The starting design was an 84-residue helical minibinder that rested its second and third helices against a rhodanese-like domain-containing protein from Pseudonocardiaceae.

Target sequence: MQVKEIDVDGFASARDGFEVLDVRSPEEFASGHVPGAVNVPLPGLGAVAGRFAGQRVFVICQSGGRSATAARTLTAAGADATSVAGGTAGWLESGRRVDTGL

Starting binder sequence: SEIKKKIVSLLKEMIDIIKEAERLGRSKVEMIQGLQNPYIKIYRLVKKSGDEKLREKVDDIVDEKFEPKPSVKELEKEVKKLEQ

Predicted structure:
Amino acid sequence: MQVKEIDVDGFASARDGFEVLDVRSPEEFASGHVPGAVNVPLPGLGAVAGRFAGQRVFVICQSGGRSATAARTLTAAGADATSVAGGTAGWLESGRRVDTGL
Amino acid sequence: SEIKKKIVSLLKEMIDIIKEAERLGRSKVEMIQGLQNPYIKIYRLVKKSGDEKLREKVDDIVDEKFEPKPSVKELEKEVKKLEQ
Repeated sequence: MQVKEIDVDGFASARDGFEVLDVRSPEEFASGHVPGAVNVPLPGLGAVAGRFAGQRVFVICQSGGRSATAARTLTAAGADATSVAGGTAGWLESGRRVDTGL
Repeated sequence: SEIKKKIVSLLKEMIDIIKEAERLGRSKVEMIQGLQNPYIKIYRLVKKSGDEKLREKVDDIVDEKFEPKPSVKELEKEVKKLEQ
């Protein structure tokens, strides 16, 4: 199954009103994350994926690998999941702000 | 390629940052924050390359080998594979 993908600029424009799931470790999330993102580390995602059924969600990790995996899991559970290509690294490269902490 | 060589150099820089953070007893959060500048530079080079296979290889290293806290030896192994 091909994963829906969006680049960082498109994500920034489209994200308002939708959940942003950061699937990195809590330590990575605390080091800097997209404002408003919720940390759902990938190892535990399967247990909660069903709660996103019927929702449009964006999924972000460090560079795009883990979020593509997460988006497949969420799509299989019934979510409209889109992976952010370039991840948090791309977000930072674009000059956009991050929050720190849990 | 020249872009690939620059990416390999940046990945080696990240390894050195990890080693120094461990030597100094820095927290995992501080260590990860120190890696952000190399991550940004790698992102620019991967995007500039337009090479999807290269992007996937780099994503595997960055996303799969740095989580939860990669051993330096495993990272060095993966970087050598990329150099090939």

Binder helix 2 ran from target Glu27 and Ser31 to target Leu92 and Glu93. Helix 3 lay along the target segment from Gln62 to Arg66, where a loop enters a helix. All structures and effects on binding described here were computed, not measured in experiments.

## Variant 1: Gln33 to Arg and Tyr43 to His

Binder Gln33 touched target Ser31, while Tyr43 lay against target Gly86, Gly90 and Glu93. Mutating them to Arg and His was predicted to weaken binding. No reliable complex emerged, and neither mutation could be blamed alone. The starting design remained the current lead.

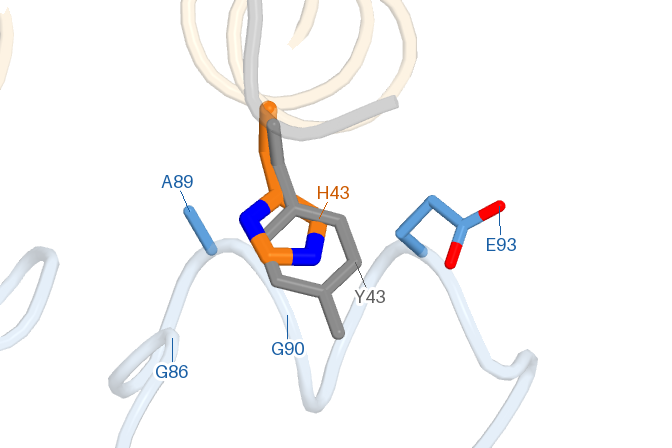
Tyr43 to His, with the old side chain gray, the new one orange, and target Gly86, Ala89, Gly90 and Glu93 blue. Dashes in these pictures mark polar contacts in a single prediction; a bond that most other predictions lack is treated as absent in the text.

## Variant 2: Lys28 to Glu

Binder Lys28, which rested on target Glu27, became Glu. The prediction was deleterious, and Lys stayed. The variant could not be placed with confidence, but repulsion between neighboring carboxylates was a plausible cause.

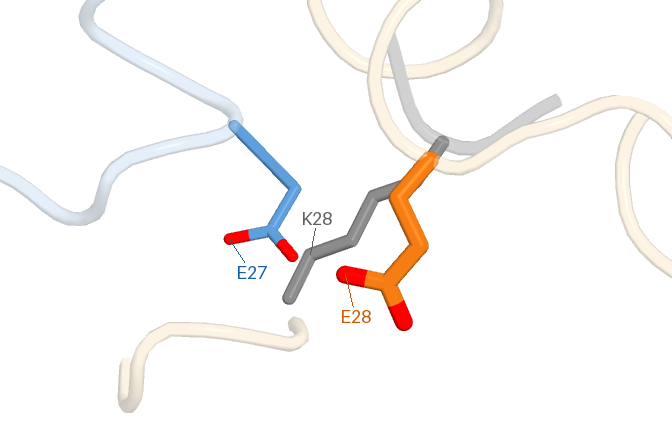
Lys28 to Glu beside target Glu27.

## Variant 3: Ile32 to Phe and Tyr43 to Asn

Binder Ile32, touching target Glu27, Glu28 and Ser31, became Phe, and Tyr43, over target Gly86, Gly90 and Glu93, became Asn. This variant was predicted to bind more tightly and became the current lead.

Phe32 lay against both Glu27 and Glu28, while Asn43 touched target Ala89 and hydrogen-bonded to the Gly86 backbone. Elsewhere, binder Val29 reached target Ala30, Gln36 bonded to the target Ser31 backbone, and Lys47 formed a salt bridge with target Glu93. Together, the mutations may have seated helix 2 better.

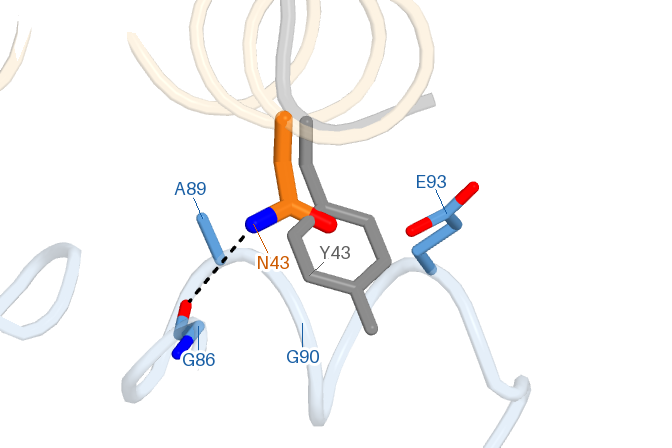
Tyr43 to Asn near target Gly86, Ala89, Gly90 and Glu93.

## Variant 4: Asp59 to Trp

Binder Asp59, a hydrogen-bond partner of target Ser63, was replaced by Trp. The mutation was predicted to be beneficial and was kept. The indole spread across target Ser63, Gly64 and Ala85, suggesting that covering these small residues was worth more than the hydrogen bond.

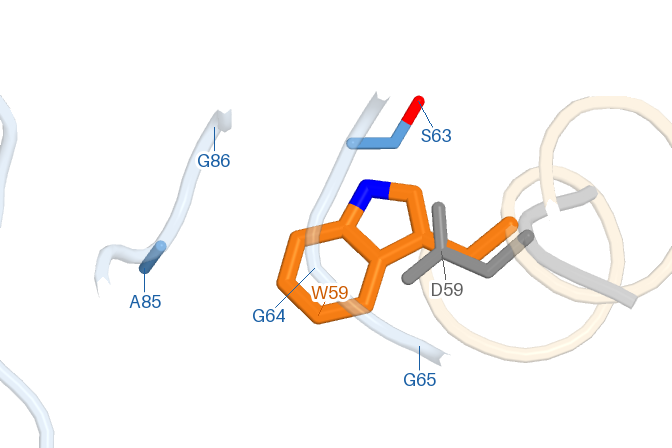
Asp59 to Trp with target Ser63, Gly64, Gly65, Ala85 and Gly86.

## Variant 5: Glu67 to Lys

Binder Glu67 formed a salt bridge with target Arg66 but also sat near the like charge of target Glu28. With Lys there, predicted binding was far weaker, and the current lead stood. No dependable binding mode was found, although a positive charge facing Arg66 would probably be repelled.

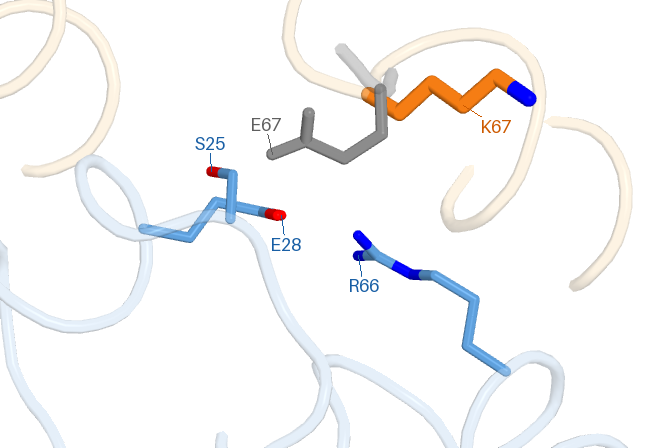
Glu67 to Lys near target Ser25, Glu28 and Arg66.

## Variant 6: Asp63 to Ser

Binder Asp63 touched target Cys61, hydrogen-bonded to the backbone of target Ser63 and Gly65, and paired with the charge of Arg66. Its mutation to Ser was predicted to be strongly deleterious and was dropped. The resulting complex was uncertain. A carboxylate suits the exposed backbone NH groups at the start of a helix, and short, neutral Ser probably could not substitute.

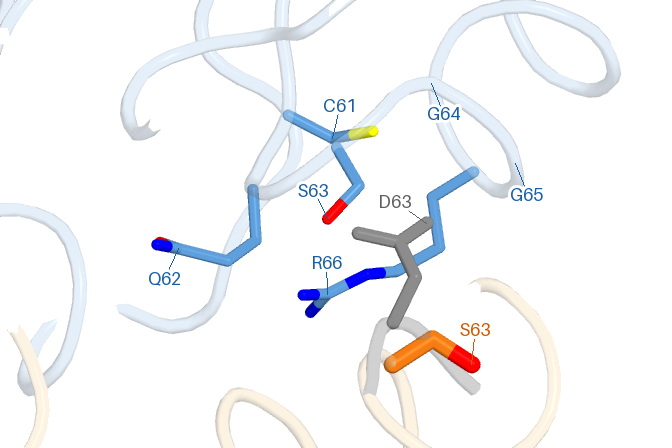
Asp63 to Ser, overlaid on the earlier design's pose, with target Cys61 through Arg66.

## Variant 7: Asn43 to Tyr

In the current lead, binder Asn43 touched target Ala89 and now hydrogen-bonded to Glu93. Restoring Tyr gave weaker predicted binding, so Asn was retained. The ring contacted target Gly86, Ala89, Gly90 and Glu93, but the salt bridges from binder Lys47 to target Glu93 and binder Arg55 to target Glu5 disappeared, and Trp59 left target Ala85. The bulkier residue may have displaced its neighbors.

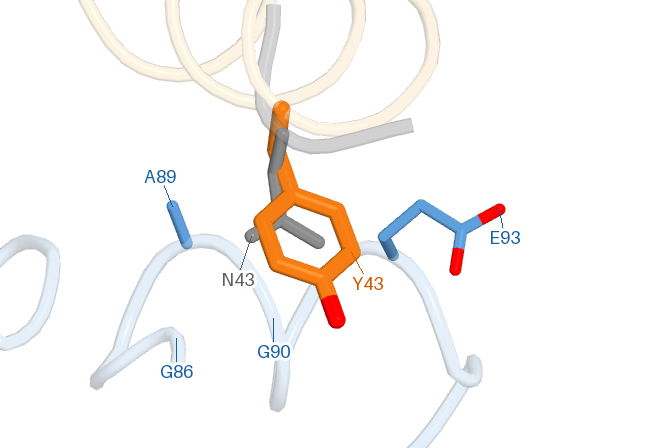
Asn43 to Tyr with target Gly86, Ala89, Gly90 and Glu93.

## Variant 8: Arg55 to Lys and Trp59 to Asp

Binder Arg55, paired with target Glu5, became Lys, while Trp59, covering target Ser63, Gly64 and Ala85, reverted to Asp. The variant was predicted to bind much more weakly and was discarded. Lys55 only grazed target Ser63, Asp59 hydrogen-bonded to that serine, and binder Asp63 lost target Cys61. Removing the indole probably hurt, as variant 4 implied, but the cost of the lost salt bridge was not isolated.

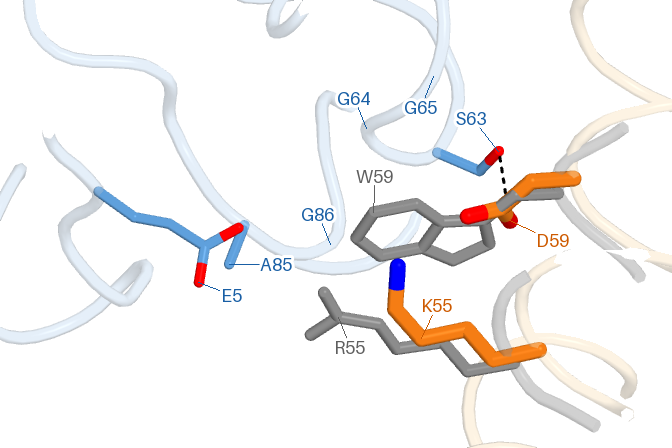
Trp59 to Asp and Arg55 to Lys, with target Glu5, Ser63, Gly64 and Ala85.

## Variant 9: Val62 to Leu

Binder Val62, in marginal contact with target Ser63, was enlarged to Leu. Predicted binding weakened, and Val stayed. Leu merely brushed target Ser63 and Arg66, while binder Asp63 lost touch with target Cys61. These small differences did not clearly explain the result.

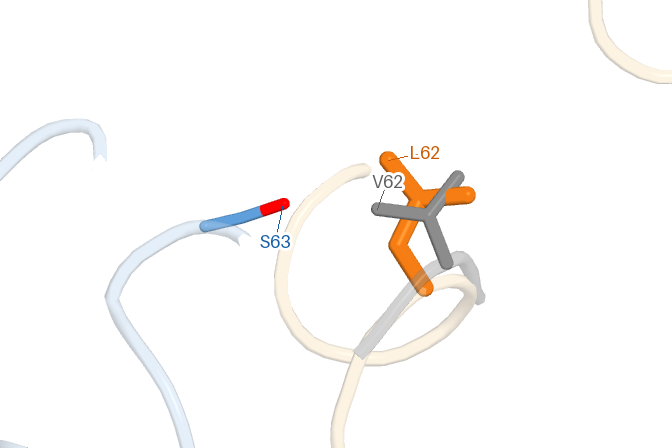
Val62 to Leu beside target Ser63.

## Variant 10: Trp59 to Leu

Leu replaced binder Trp59 over target Ser63, Gly64 and Ala85. This was predicted to be deleterious, leaving the current lead unchanged. Leu reached only Ser63, and binder Asp63 again lost target Cys61. The site seemed to reward the breadth of the indole more than hydrophobicity alone.

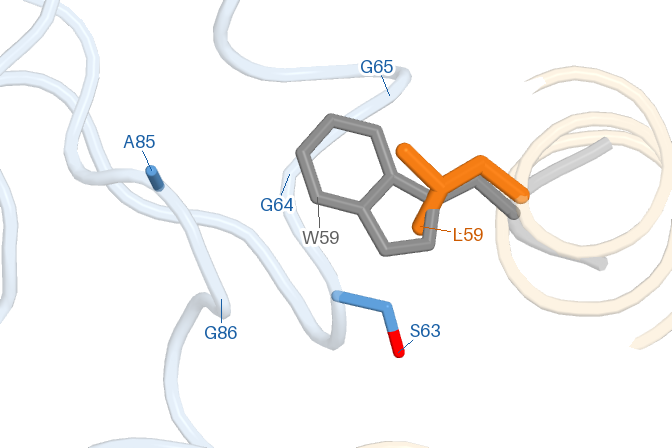
Trp59 to Leu with target Ser63, Gly64, Gly65, Ala85 and Gly86.

## Variant 11: Arg44 to Leu and Arg55 to Lys

Binder Arg44 and Arg55 formed salt bridges with target Glu93 and Glu5, respectively. Changing them to Leu and Lys sharply weakened predicted binding, and both arginines were kept. No trustworthy arrangement was obtained. Leu cannot pair with a charge and Lys has less reach than Arg, so either mutation could have contributed.

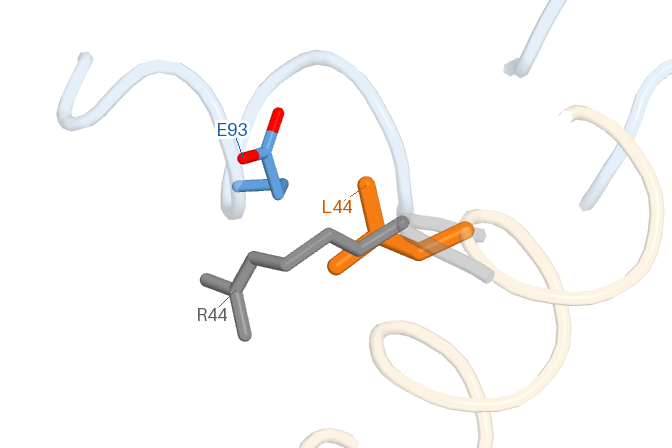
Arg44 to Leu beside target Glu93.

## Variant 12: Gln36 to Arg

Binder Gln36, which hydrogen-bonded to the target Ser31 backbone and leaned on target Leu92, became Arg. Predicted to bind far more tightly, this variant took over as the current lead. Arg kept the same partners, so the contacts did not explain the gain. Its longer, charged side chain may have made those interactions more favorably.

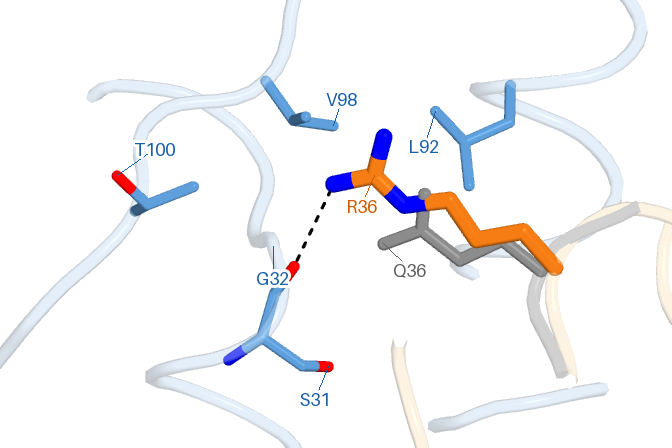
Gln36 to Arg among target Ser31, Gly32, Leu92, Val98 and Thr100.

## Variant 13: Glu67 to Ala

Binder Glu67, still paired with target Arg66 and close to target Glu28, was shortened to Ala. The change was predicted to be beneficial and was carried forward. Ala scarcely reached either residue. Binder Pro68 now rested on Arg66, while Asp63 lost some packing against Gly65 and Arg66. Given the Lys result, a small neutral residue probably suited a site where either charge would meet a repelling neighbor.

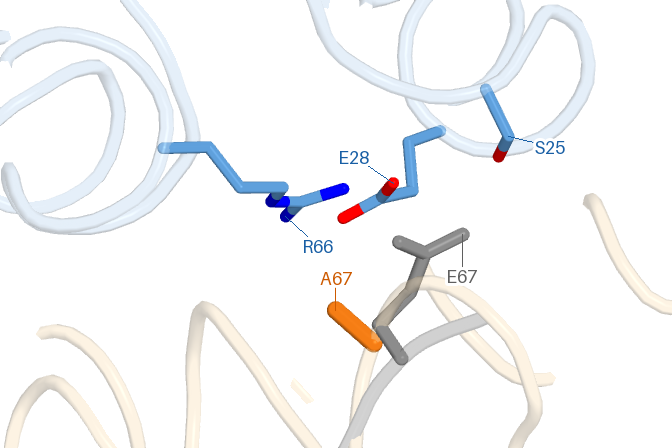
Glu67 to Ala near target Ser25, Glu28 and Arg66.

## Variant 14: Ile40 to Val and Pro68 to Tyr

Binder Ile40, against target Leu92 and Glu93, became Val, and Pro68, a loop residue on target Arg66, became Tyr. Much weaker binding was predicted, and neither was adopted. Val lost Leu92, and Tyr found no lasting partner. Either loss may have outweighed the new packing of binder Asp63 against target Gly65 and Arg66, and of binder Glu64 against Arg66.

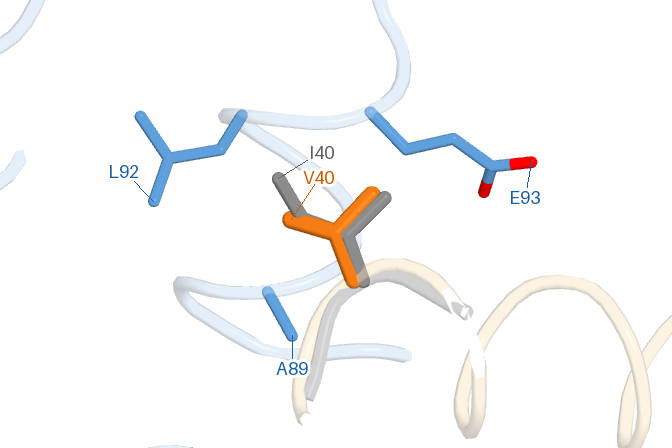
Ile40 to Val with target Ala89, Leu92 and Glu93.

## Variant 15: Ser71 to Pro

Binder Ser71, in a loop with no persistent target contact, became Pro. The mutation was predicted to be highly deleterious and was rejected. Pro also stayed off the target, yet binder Glu64 lost target Gly65 and Pro68 lost target Arg66, while Asp63 gained contacts with target Gln62 and Gly65. Proline's restricted backbone may have reshaped the loop.

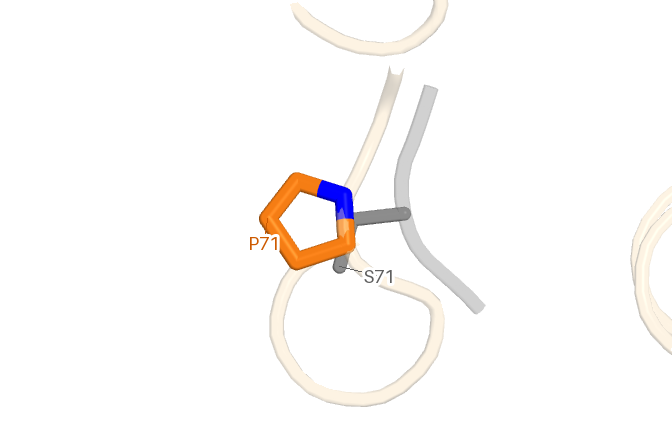
Ser71 to Pro, with no target residue close enough to draw.

## Variant 16: Gln33 to Asn

Binder Gln33, resting on target Ser31, was shortened to Asn. The predicted effect was about neutral, so Gln remained. Asn hardly reached Ser31, suggesting that this contact contributed little.

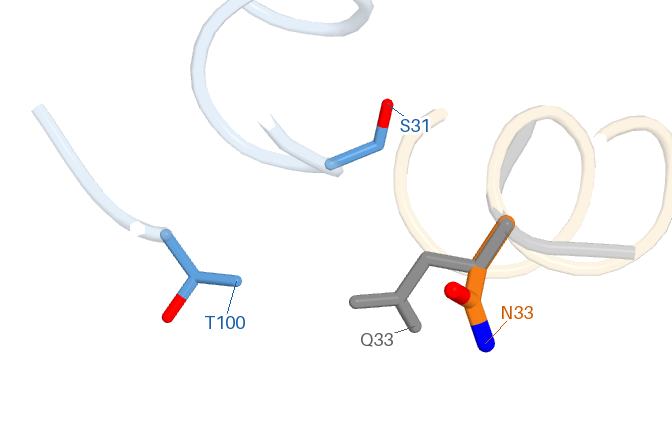
Gln33 to Asn near target Ser31 and Thr100.

## The final design and the target's preferences

The best design was variant 13, predicted to bind far more tightly than the start. It carried Ile32 to Phe, Gln36 to Arg, Tyr43 to Asn, Asp59 to Trp and Glu67 to Ala.

Final binder sequence: SEIKKKIVSLLKEMIDIIKEAERLGRSKVEMFQGLRNPYIKINRLVKKSGDEKLREKVWDIVDEKFAPKPSVKELEKEVKKLEQ

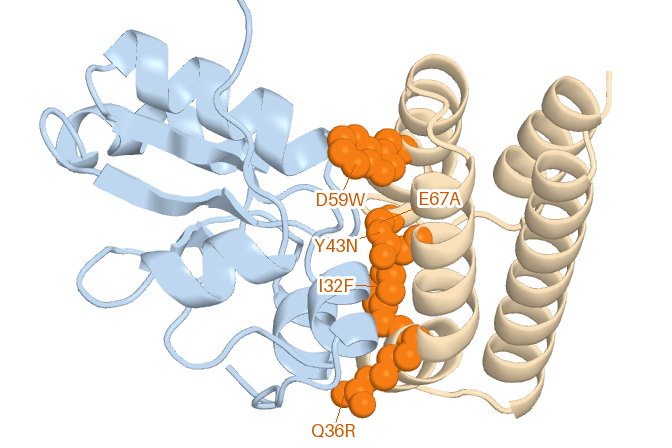
The final complex, with the target pale blue, the binder pale orange, and side chains that differ from the start as orange spheres.

On binder helix 2, the predictions favored Arg36 between target Ser31 and Leu92, and a compact, polar Asn43 beside target Glu93, which also paired with binder Arg44 and Lys47. Phe32 and Ile40 supplied nonpolar packing, although neither was tested alone. On helix 3, they favored a broad aromatic at position 59, the Asp63 carboxylate against the target backbone and Arg66, and a small neutral residue at 67. Binder Arg55 reached target Glu5, but its separate worth remained uncertain.

The predictions disfavored an acid at binder position 28, Tyr at 43, Leu at 59 or 62, Ser at 63, a positive charge at 67, and Pro at 71, even though that loop position lay outside the interface.